Researcher: The target is the molybdopterin synthase sulfur carrier subunit, with this sequence: MLWATKKRVGLFAHNSALVVVLYFAKSAELAGVRTETISVPQQITSLQLWEEIVKRHSRLAAIQDQVVFAVRQEYVLLGDQLVVLNPGDEVAVIPPISGG

The starting nanobody is: EVQLVESGGRLVRTGGSLRLSCAASGFTDGIILMGWFRQAPGKEREVVAAIDAKTGETTHASFVKGRFTISRDNAKNTVYLQMNSLKPEDTAVYYCAAKVLLDPRLLRLGAYWGQGTQVTVSS

A model of the two together, with the target as the first chain:
């Protein structure tokens, strides 16, 4: 039985984590950097994580339909999948392979 | 190639204050993130606070709620943890950690840990 209904889970505090984002190939070109640290909620959907990244690098929106995350070296598709992020976790933004 | 040395852990009374220090040496130019973790007996290691080595942006665990503050001295590659209003549940070994960019071409990262410093809070 949940005790607080105004938040989805009223027993947990909302936390943020500093995570390391790695950009490869086309995603690095669009972001203009190869790595950076960003602060994001520790519990976030993969689509919400992508939206946070696009807020910082709007040109990345061009590859949204083709990009895949690797979180701690495991592939995660963009969508409603919940991702738990710990401080220092590595998030790779893996672009589509093209042009080559 | 990165060494982290914590200091400052000791016995303090409930309500007291303590400052921990972590000095980084070696390949410090590659450090991108530093933080404090703690581990109480029989519990998993947990994050206390972290700081972005380039921007100075910080995060703190909700369970410290303004009682602890991470800060840095970039000239010496030293981070601090100011701990106020200490409680017995803060008793733990406190670890400094760094995430280091070891190879920028391959985006190879490494994690380094200090030896830990014991903080004990008595009633």
């Amino acid at each position: 039985m949940l005790w607080a209904t105004k938040k989805r889970v009223g027993l947990f505090a909302h936390n943020s984590a500093l995570v390391v984002v790695l950009y490869f190939a086309k995603s690095a070109e669009l972001a203009g950097v190869r790595t950076e640290t960003i602060s994001v909620p520790q519990q976030i959907t993969s689509l919400q994580l992508w939206e946070e990244i696009v807020k910082r690098h709007s040109r990345l929106a061009a590859i949204q339909d083709q990009v895949v995350f690797a979180v701690r070296q495991e592939y995660v598709l963009l969508g409603d999948q919940l991702v738990v992020l710990n401080p220092g976790d590595e998030v790779a933004v893996i672009p589509p392979i093209s042009g080559g | 190639e990165v060494q982290l040395v914590e200091s400052g852990g000791r016995l303090v009374r409930t309500g007291g204050s303590l400052r921990l220090s972590c000095a980084a040496s070696g390949f410090t130019d590659g450090i991108i993130l530093m933080g404090w973790f703690r581990q109480a007996p029989g519990k998993e290691r947990e994050v206390v606070a972290a700081i972005d080595a380039k921007t100075g942006e910080t995060t703190h665990a909700s369970f410290v709620k303004g009682r602890f503050t991470i800060s840095r001295d970039n000239a010496k590659n030293t981070v601090y943890l100011q701990m106020n209003s200490l409680k017995p549940e803060d008793t733990a070994v406190y670890y400094c950690a760094a995430k280091v960019l070891l190879d920028p071409r391959l985006l190879r990262l490494g994690a380094y840990w200090g030896q830990g410093t014991q903080v004990t809070v008595s009633s």

Modeller: Everything said here about structures and binding comes from computed predictions, not from measurements.

Researcher: Numbering each chain sequentially, the first nanobody mutant is p.Lys99Leu/p.Leu107Pro, both in CDR3. What happens?

Modeller: Lys99 forms a salt bridge with target Glu90 and a hydrogen bond to the backbone of target Gly88, while Leu107 rests against target Leu22, Phe24 and Arg34. Predicted binding is much weaker, with no reliable bound arrangement. Leucine cannot make lysine's polar bonds and proline constrains the loop, so either could be responsible.

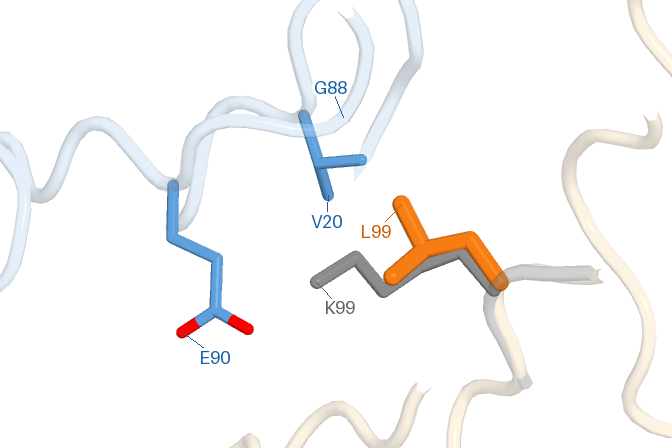
The p.Lys99Leu mutation overlaid on the parent's pose, with the old side chain gray, the new one orange, and target Val20, Gly88 and Glu90 blue. The close-ups each come from a single predicted structure, whose polar contacts are dashed; the discussion ignores those that don't recur across predictions.

Researcher: What about p.Thr59Met/p.Leu107Trp/p.Leu109His?

Modeller: Thr59 in CDR2 touches target Leu18. Leu107 covers the patch around target Phe24, and Leu109 meets target Val20, Leu22 and Glu90. The modelled interaction gets far weaker, and the nanobody's placement becomes uncertain. Bulky tryptophan and polar histidine may fit poorly on this largely hydrophobic strand.

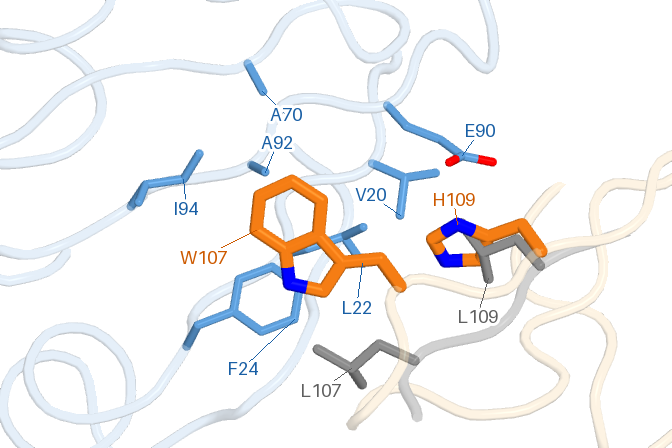
The p.Leu107Trp/p.Leu109His mutations overlaid on the parent's pose, near target Val20, Leu22, Phe24 and Glu90.

Researcher: And p.Arg105Trp/p.Leu109Asn, within CDR3?

Modeller: Arg105 hydrogen-bonds through its backbone to target Arg34, and Leu109 lies over target Val20, Leu22 and Glu90. The pair is predicted to destabilize the complex severely, leaving no dependable contacts to read. Asparagine plausibly gives up hydrophobic packing, though tryptophan may also disturb the loop.

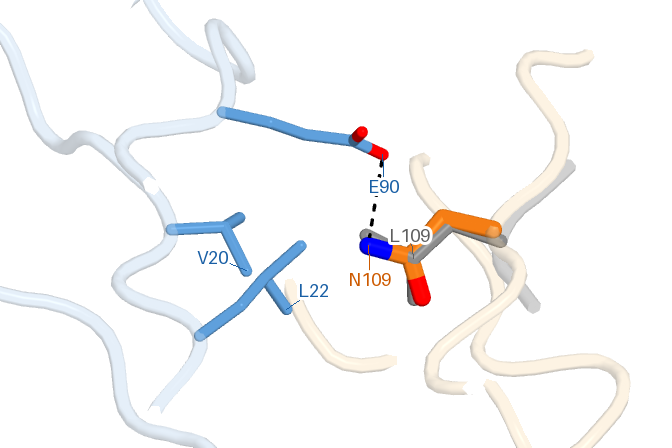
The p.Leu109Asn mutation beside target Val20, Leu22 and Glu90.

Researcher: How does p.Leu33Phe/p.Ala50Leu fare?

Modeller: Leu33 in CDR1 sits against target Leu18, which Ala50 in CDR2 only grazes. Predicted binding is weaker, and the docking is unclear. Enlarging two side chains that face the same target residue may crowd it.

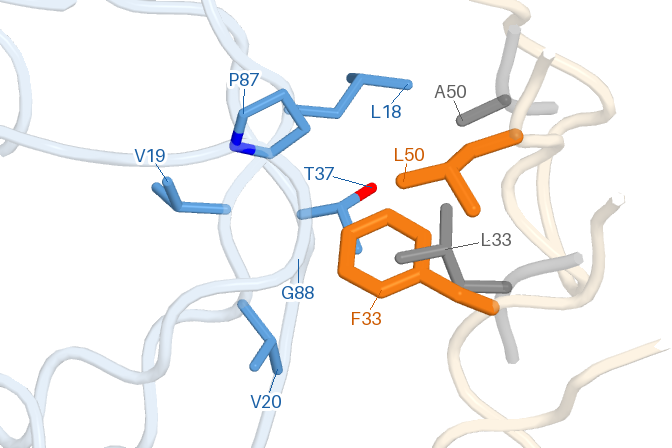
The p.Leu33Phe/p.Ala50Leu mutations near target Leu18, Val20, Thr37 and Pro87.

Researcher: What does p.Met34Ser/p.Gly35Leu do?

Modeller: Neither of these CDR1 residues has a consistent target contact. The change is predicted to stabilize the complex, and this mutant becomes the parent sequence. Leu35 now reaches Pro87 in a target loop, and nanobody Lys99 adds packing against target Glu90. A hydrophobic side chain meeting the proline ring is a likely benefit, but its effect cannot be separated from that of Ser34.

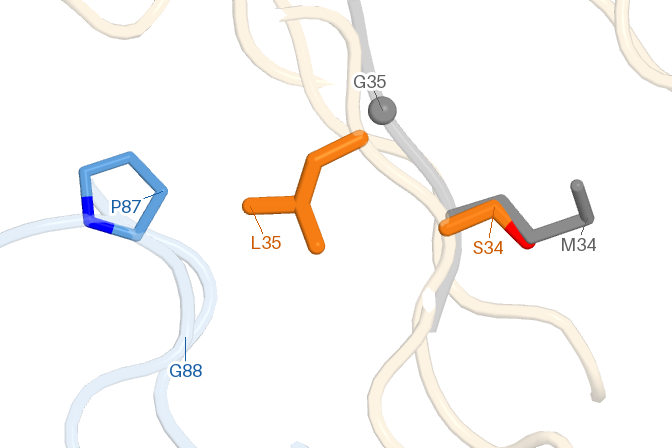
The p.Met34Ser/p.Gly35Leu mutations with target Pro87 and Gly88.

Researcher: On that parent sequence, what about p.Asp52Asn/p.Glu57Arg/p.Pro104Ala?

Modeller: In CDR2, Asp52 touches target Thr37, while Glu57 lies against target Leu18 and hydrogen-bonds to target Ser39. Pro104 in CDR3 brushes target Arg34. The modelled interaction gets much weaker, with no settled binding mode. The charge reversal at position 57 is one possible cause among the three.

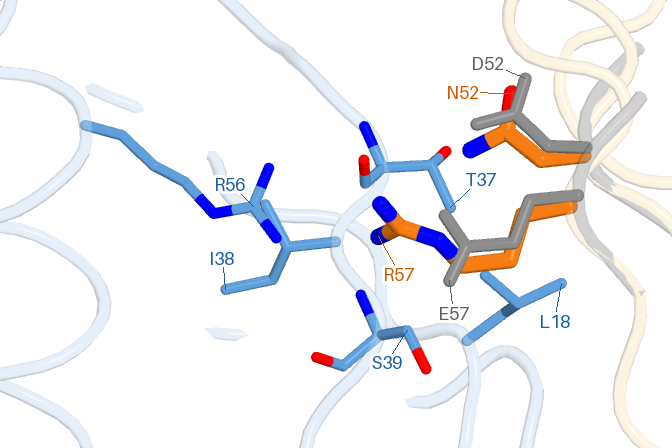
The p.Asp52Asn/p.Glu57Arg mutations overlaid on the parent's pose, near target Leu18, Thr37, Ser39 and Arg56.

Researcher: And p.Asp52Trp/p.Lys99Arg/p.Pro104Tyr?

Modeller: Asp52 meets target Thr37, Lys99 contacts target Gly88 and Glu90, and Pro104 skims target Arg34. Predicted binding is far weaker, and no trustworthy arrangement emerges. Arginine keeps the positive charge, but its broader tip or the two new aromatic side chains may not fit.

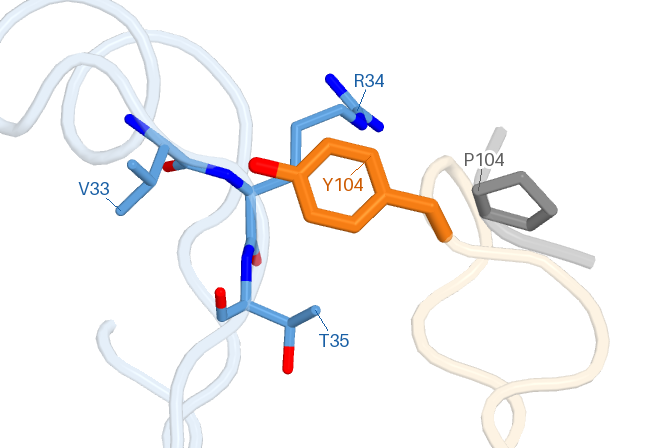
The p.Pro104Tyr mutation overlaid on the parent's pose, beside target Val33, Arg34 and Thr35.

Researcher: What comes of p.Leu35Tyr/p.Glu57Asp/p.Thr59Lys?

Modeller: Leu35 rests on target Pro87, Glu57 contacts target Leu18 and Ser39, and Thr59 touches target Ser16 and Leu18. Together the mutations are predicted to destabilize the complex greatly. The new contacts are uncertain, but tyrosine and lysine may need more room than these sites offer.

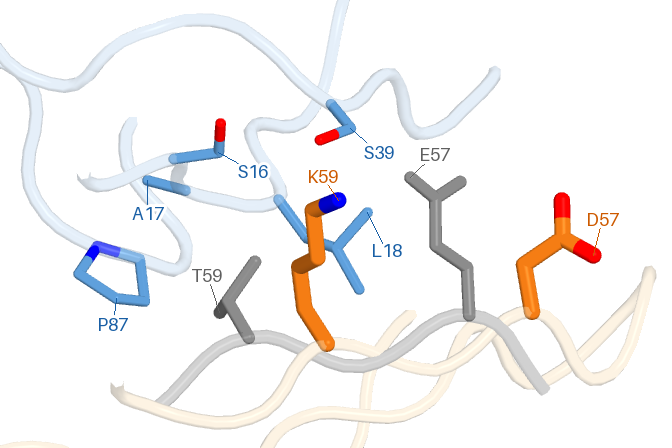
The p.Glu57Asp/p.Thr59Lys mutations near target Ser16, Leu18, Ser39 and Pro87.

Researcher: How about p.Ile32Arg/p.Arg105Lys?

Modeller: Ile32 in CDR1 leans on target Val20, while Arg105 by now hardly reaches target Arg34. The modelled interaction gets far weaker and loses its defined geometry. Putting a charge against hydrophobic valine seems the likelier problem, though neither mutation is seen alone.

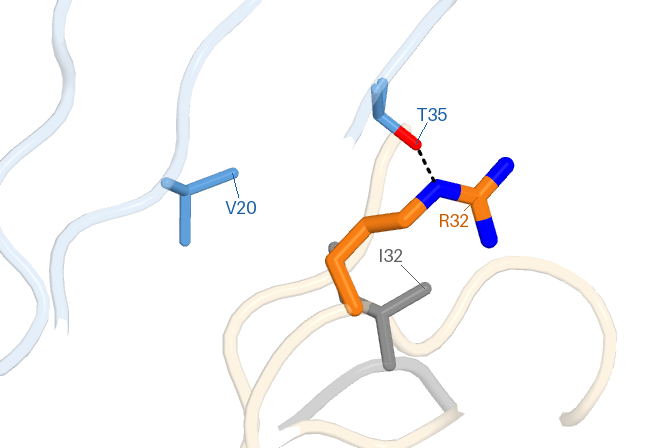
The p.Ile32Arg mutation with target Val20 and Thr35.

Researcher: What does p.Leu33Ile do?

Modeller: Leu33 contacts target Leu18. With isoleucine, predicted binding is stronger, so the mutation joins Ser34 and Leu35 in the parent sequence. Ile33 touches target Leu18, Val20 and Thr37. Elsewhere, nanobody Asp52 gains a hydrogen bond to target Thr37, nanobody Thr59 reaches target Pro87, and nanobody Lys99 regains its bond to the backbone of target Gly88. The isomers are equal in size, so branching nearer the backbone probably fits these strands better and may help seat the neighbours.

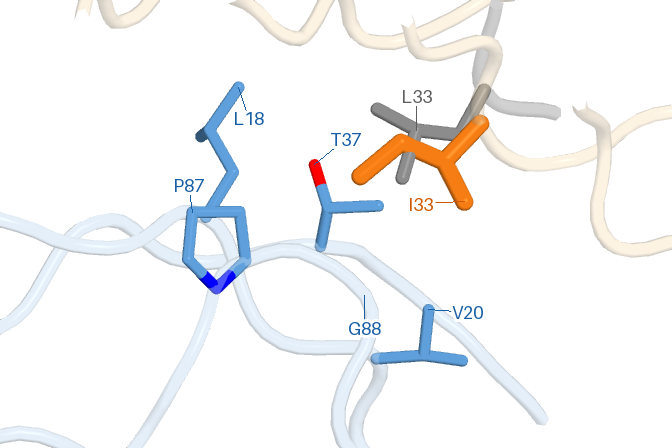
The p.Leu33Ile mutation among target Leu18, Val20, Thr37, Pro87 and Gly88.

Researcher: And p.Ala98Phe/p.Lys99Phe?

Modeller: Ala98 makes no lasting target contact. Lys99 touches target Trp3 and bonds to target Gly88 and Glu90. Predicted binding is much weaker, without a credible docked structure. Phenylalanine can supply neither the salt bridge nor the hydrogen bond, and a ring at 98 might distort the base of CDR3.

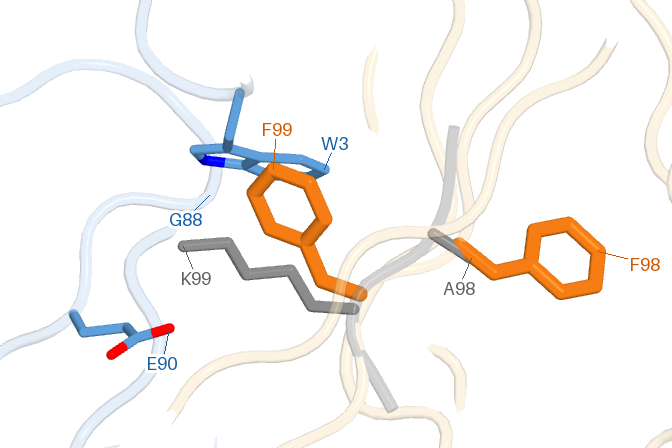
The p.Ala98Phe/p.Lys99Phe mutations overlaid on the parent's pose, near target Trp3, Gly88 and Glu90.

Researcher: What about p.Ile33Leu/p.Lys99Leu/p.Ala111Arg?

Modeller: Ile33 spans target Leu18, Val20 and Thr37, Lys99 pairs with target Glu90, and Ala111 in CDR3 has no regular target partner. This mutant is predicted to destabilize the complex heavily, and its orientation is unresolved. It undoes the favourable isoleucine and removes the salt-bridging charge, and both probably cost something.

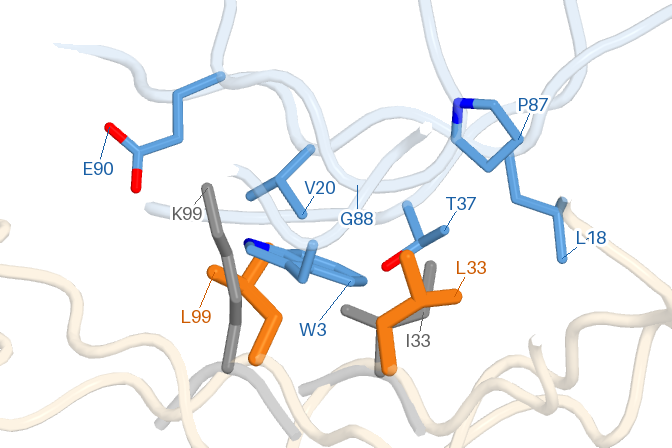
The p.Ile33Leu/p.Lys99Leu mutations with target Leu18, Val20, Thr37, Gly88 and Glu90.

Researcher: How does p.Ile32His/p.Thr59Tyr/p.Leu109His fare?

Modeller: Ile32 touches target Val20, and Leu109 meets target Leu22 and Glu90. Thr59 hydrogen-bonds to the backbone of target Ser16 and nestles against target Leu18 and Pro87. The modelled interaction gets much weaker, with no clear placement. The histidines make two hydrophobic contact points more polar, and tyrosine may overfill the threonine's space.

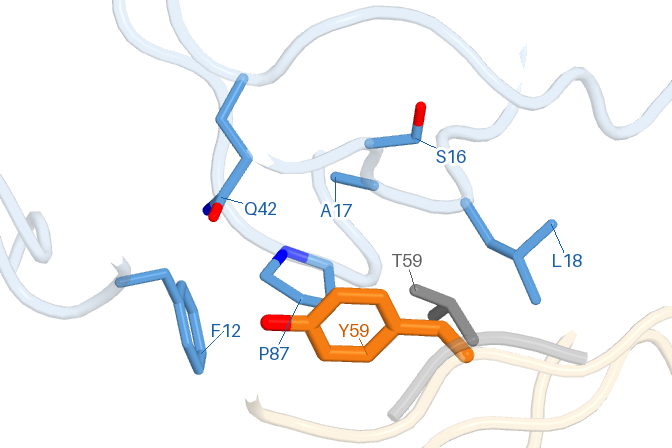
The p.Thr59Tyr mutation near target Ser16, Ala17, Leu18 and Pro87.

Researcher: What happens with p.Leu107Phe?

Modeller: Leu107 lies against target Leu22, Tyr23, Phe24 and Arg34. Predicted binding is weaker. Phe107 keeps target Phe24 and Arg34 but loses the other two, although nanobody Ile32 picks up target Thr35 and nanobody Leu109 picks up target Val20. A flat ring apparently follows this strand less well than branched leucine, so hydrophobicity alone seems insufficient.

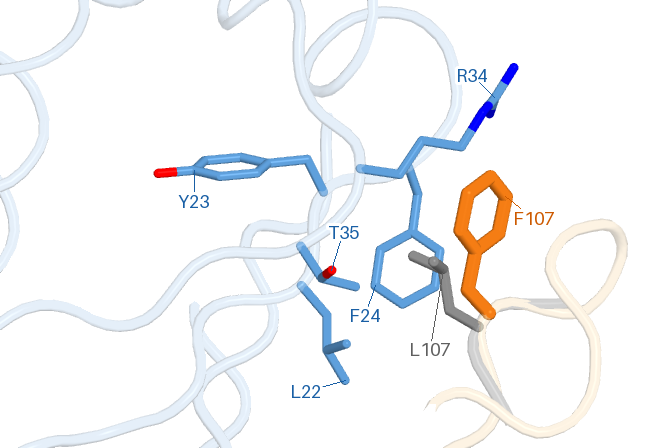
The p.Leu107Phe mutation with target Leu22, Tyr23, Phe24, Arg34 and Thr35.

Researcher: And p.Asp52Ser/p.Pro104Ala/p.Ala111Val?

Modeller: Asp52 touches and hydrogen-bonds to target Thr37, Pro104 grazes target Arg34, and Ala111 has no persistent contact. The modelled interaction gets stronger, and all three mutations enter the parent sequence. Ser52 keeps both interactions with target Thr37, Ala104 still only grazes, and Val111 gains no partner. The contacts therefore do not explain the gain, and no single mutation can take the credit.

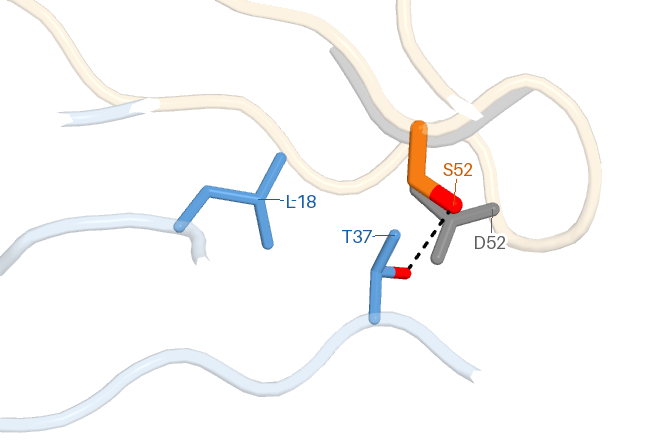
The p.Asp52Ser mutation beside target Leu18 and Thr37.

Researcher: What does p.Ile33Leu do by itself in this background?

Modeller: Ile33 still bridges target Leu18, Val20 and Thr37. The reversion is predicted to destabilize the complex sharply. Leu33 retains target Leu18 and Thr37 but loses Val20, and nanobody Ser52 loses its packing against target Thr37. This supports the idea that isoleucine's shape matters both directly and through its neighbours.

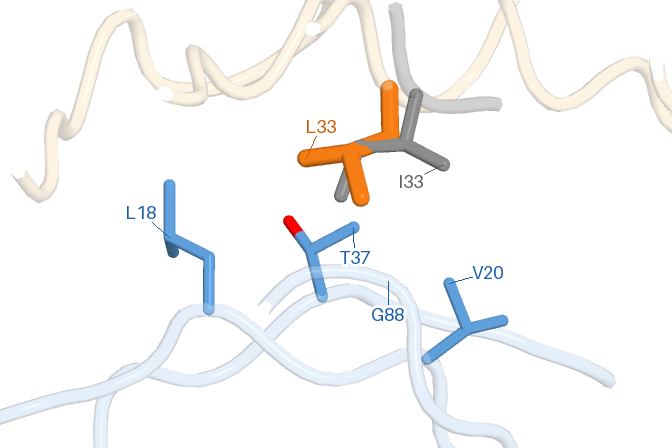
The p.Ile33Leu mutation with target Leu18, Val20, Thr37 and Gly88.

Researcher: How about p.Ile33Val/p.Glu57Asn/p.Lys99Leu?

Modeller: Ile33 has those same three partners, Glu57 touches target Leu18, and Lys99 bonds to target Gly88 and Glu90. Predicted binding is far weaker, and the contacts cannot be assigned. Valine's shorter reach and the missing salt bridge are plausible causes, and Asn57 may contribute.

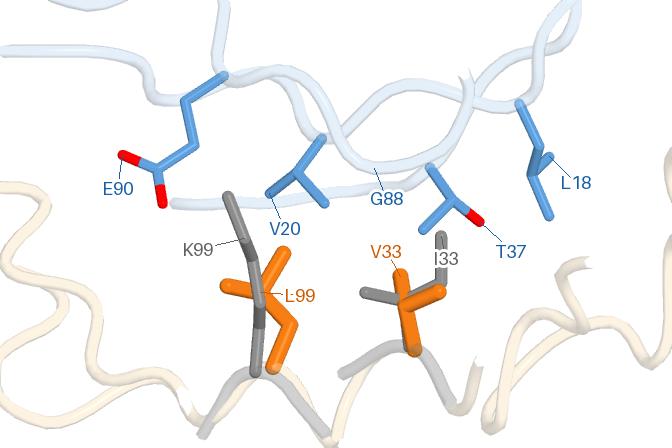
The p.Ile33Val/p.Lys99Leu mutations overlaid on the parent's pose, near target Leu18, Val20, Thr37, Gly88 and Glu90.

Researcher: What comes of p.Glu57Asp?

Modeller: Glu57 lies along target Leu18. Predicted binding is essentially unchanged, and the parent sequence keeps glutamate. The shorter aspartate only brushes that leucine, which suggests that close packing here contributes little.

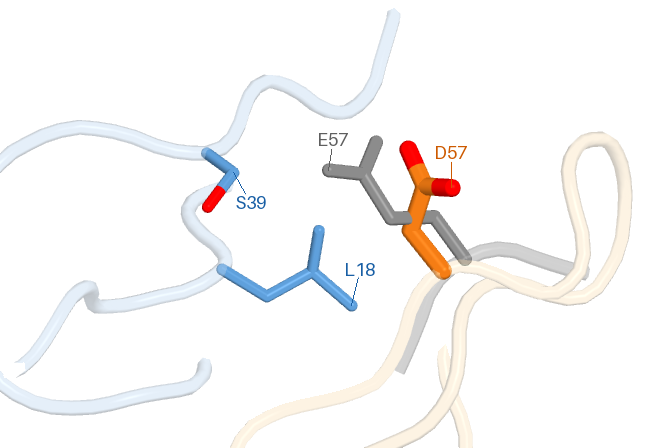
The p.Glu57Asp mutation beside target Leu18 and Ser39.

Researcher: And p.Glu57Tyr?

Modeller: This replaces the same glutamate against target Leu18. The modelled interaction gets much weaker, with no convincing bound structure. Since aspartate is tolerated, the ring's bulk or the lost negative charge is a likelier cause than lost packing.

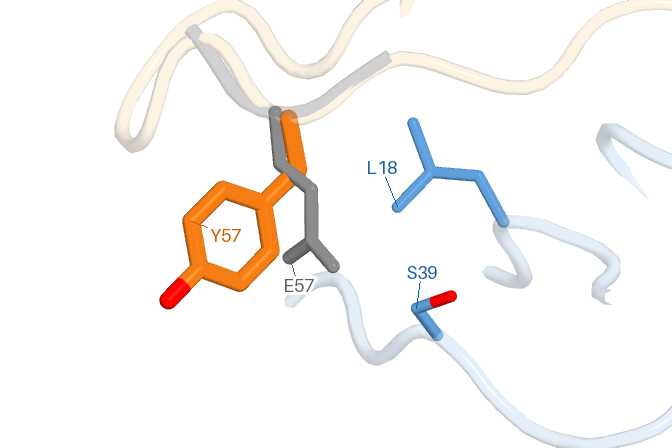
The p.Glu57Tyr mutation beside target Leu18 and Ser39.

Researcher: Which design is best overall?

Modeller: It carries p.Leu33Ile/p.Met34Ser/p.Gly35Leu/p.Asp52Ser/p.Pro104Ala/p.Ala111Val. Its predicted binding is far stronger than the starting nanobody's, with moderate confidence in the interface. Its sequence is: EVQLVESGGRLVRTGGSLRLSCAASGFTDGIIISLWFRQAPGKEREVVAAISAKTGETTHASFVKGRFTISRDNAKNTVYLQMNSLKPEDTAVYYCAAKVLLDARLLRLGVYWGQGTQVTVSS

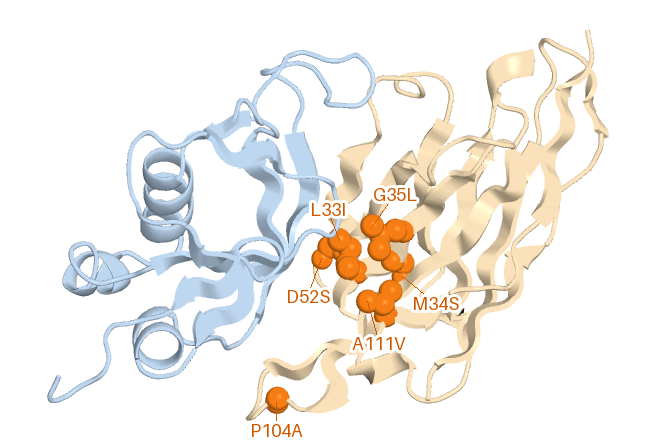
The whole final complex, with the target pale blue, the nanobody pale orange, and side chains that differ from the start as orange spheres.

Researcher: What does this target want from a binder?

Modeller: The predictions favor branched hydrophobic side chains along its strands: nanobody Ile32 on target Val20, Ile33 across target Leu18, Val20 and Thr37, and nanobody Leu107 and Leu109 around target Leu22. The clearest evidence is for isoleucine over leucine at 33 and leucine over phenylalanine at 107. Nanobody Leu35, introduced with Ser34, extends the packing to target Pro87.

Around that core, they favor nanobody Lys99 for bonding to target Glu90 and Gly88, small hydrogen-bonding residues at nanobody positions 52 and 59 for target Thr37 and Ser16, and an acidic residue at nanobody position 57. They disfavor tyrosine at 57. They also weigh against replacing Lys99, adding bulk at 52 or 59, and putting polar or charged residues at 32 or 109, though those three warnings rest only on mutants with several changes.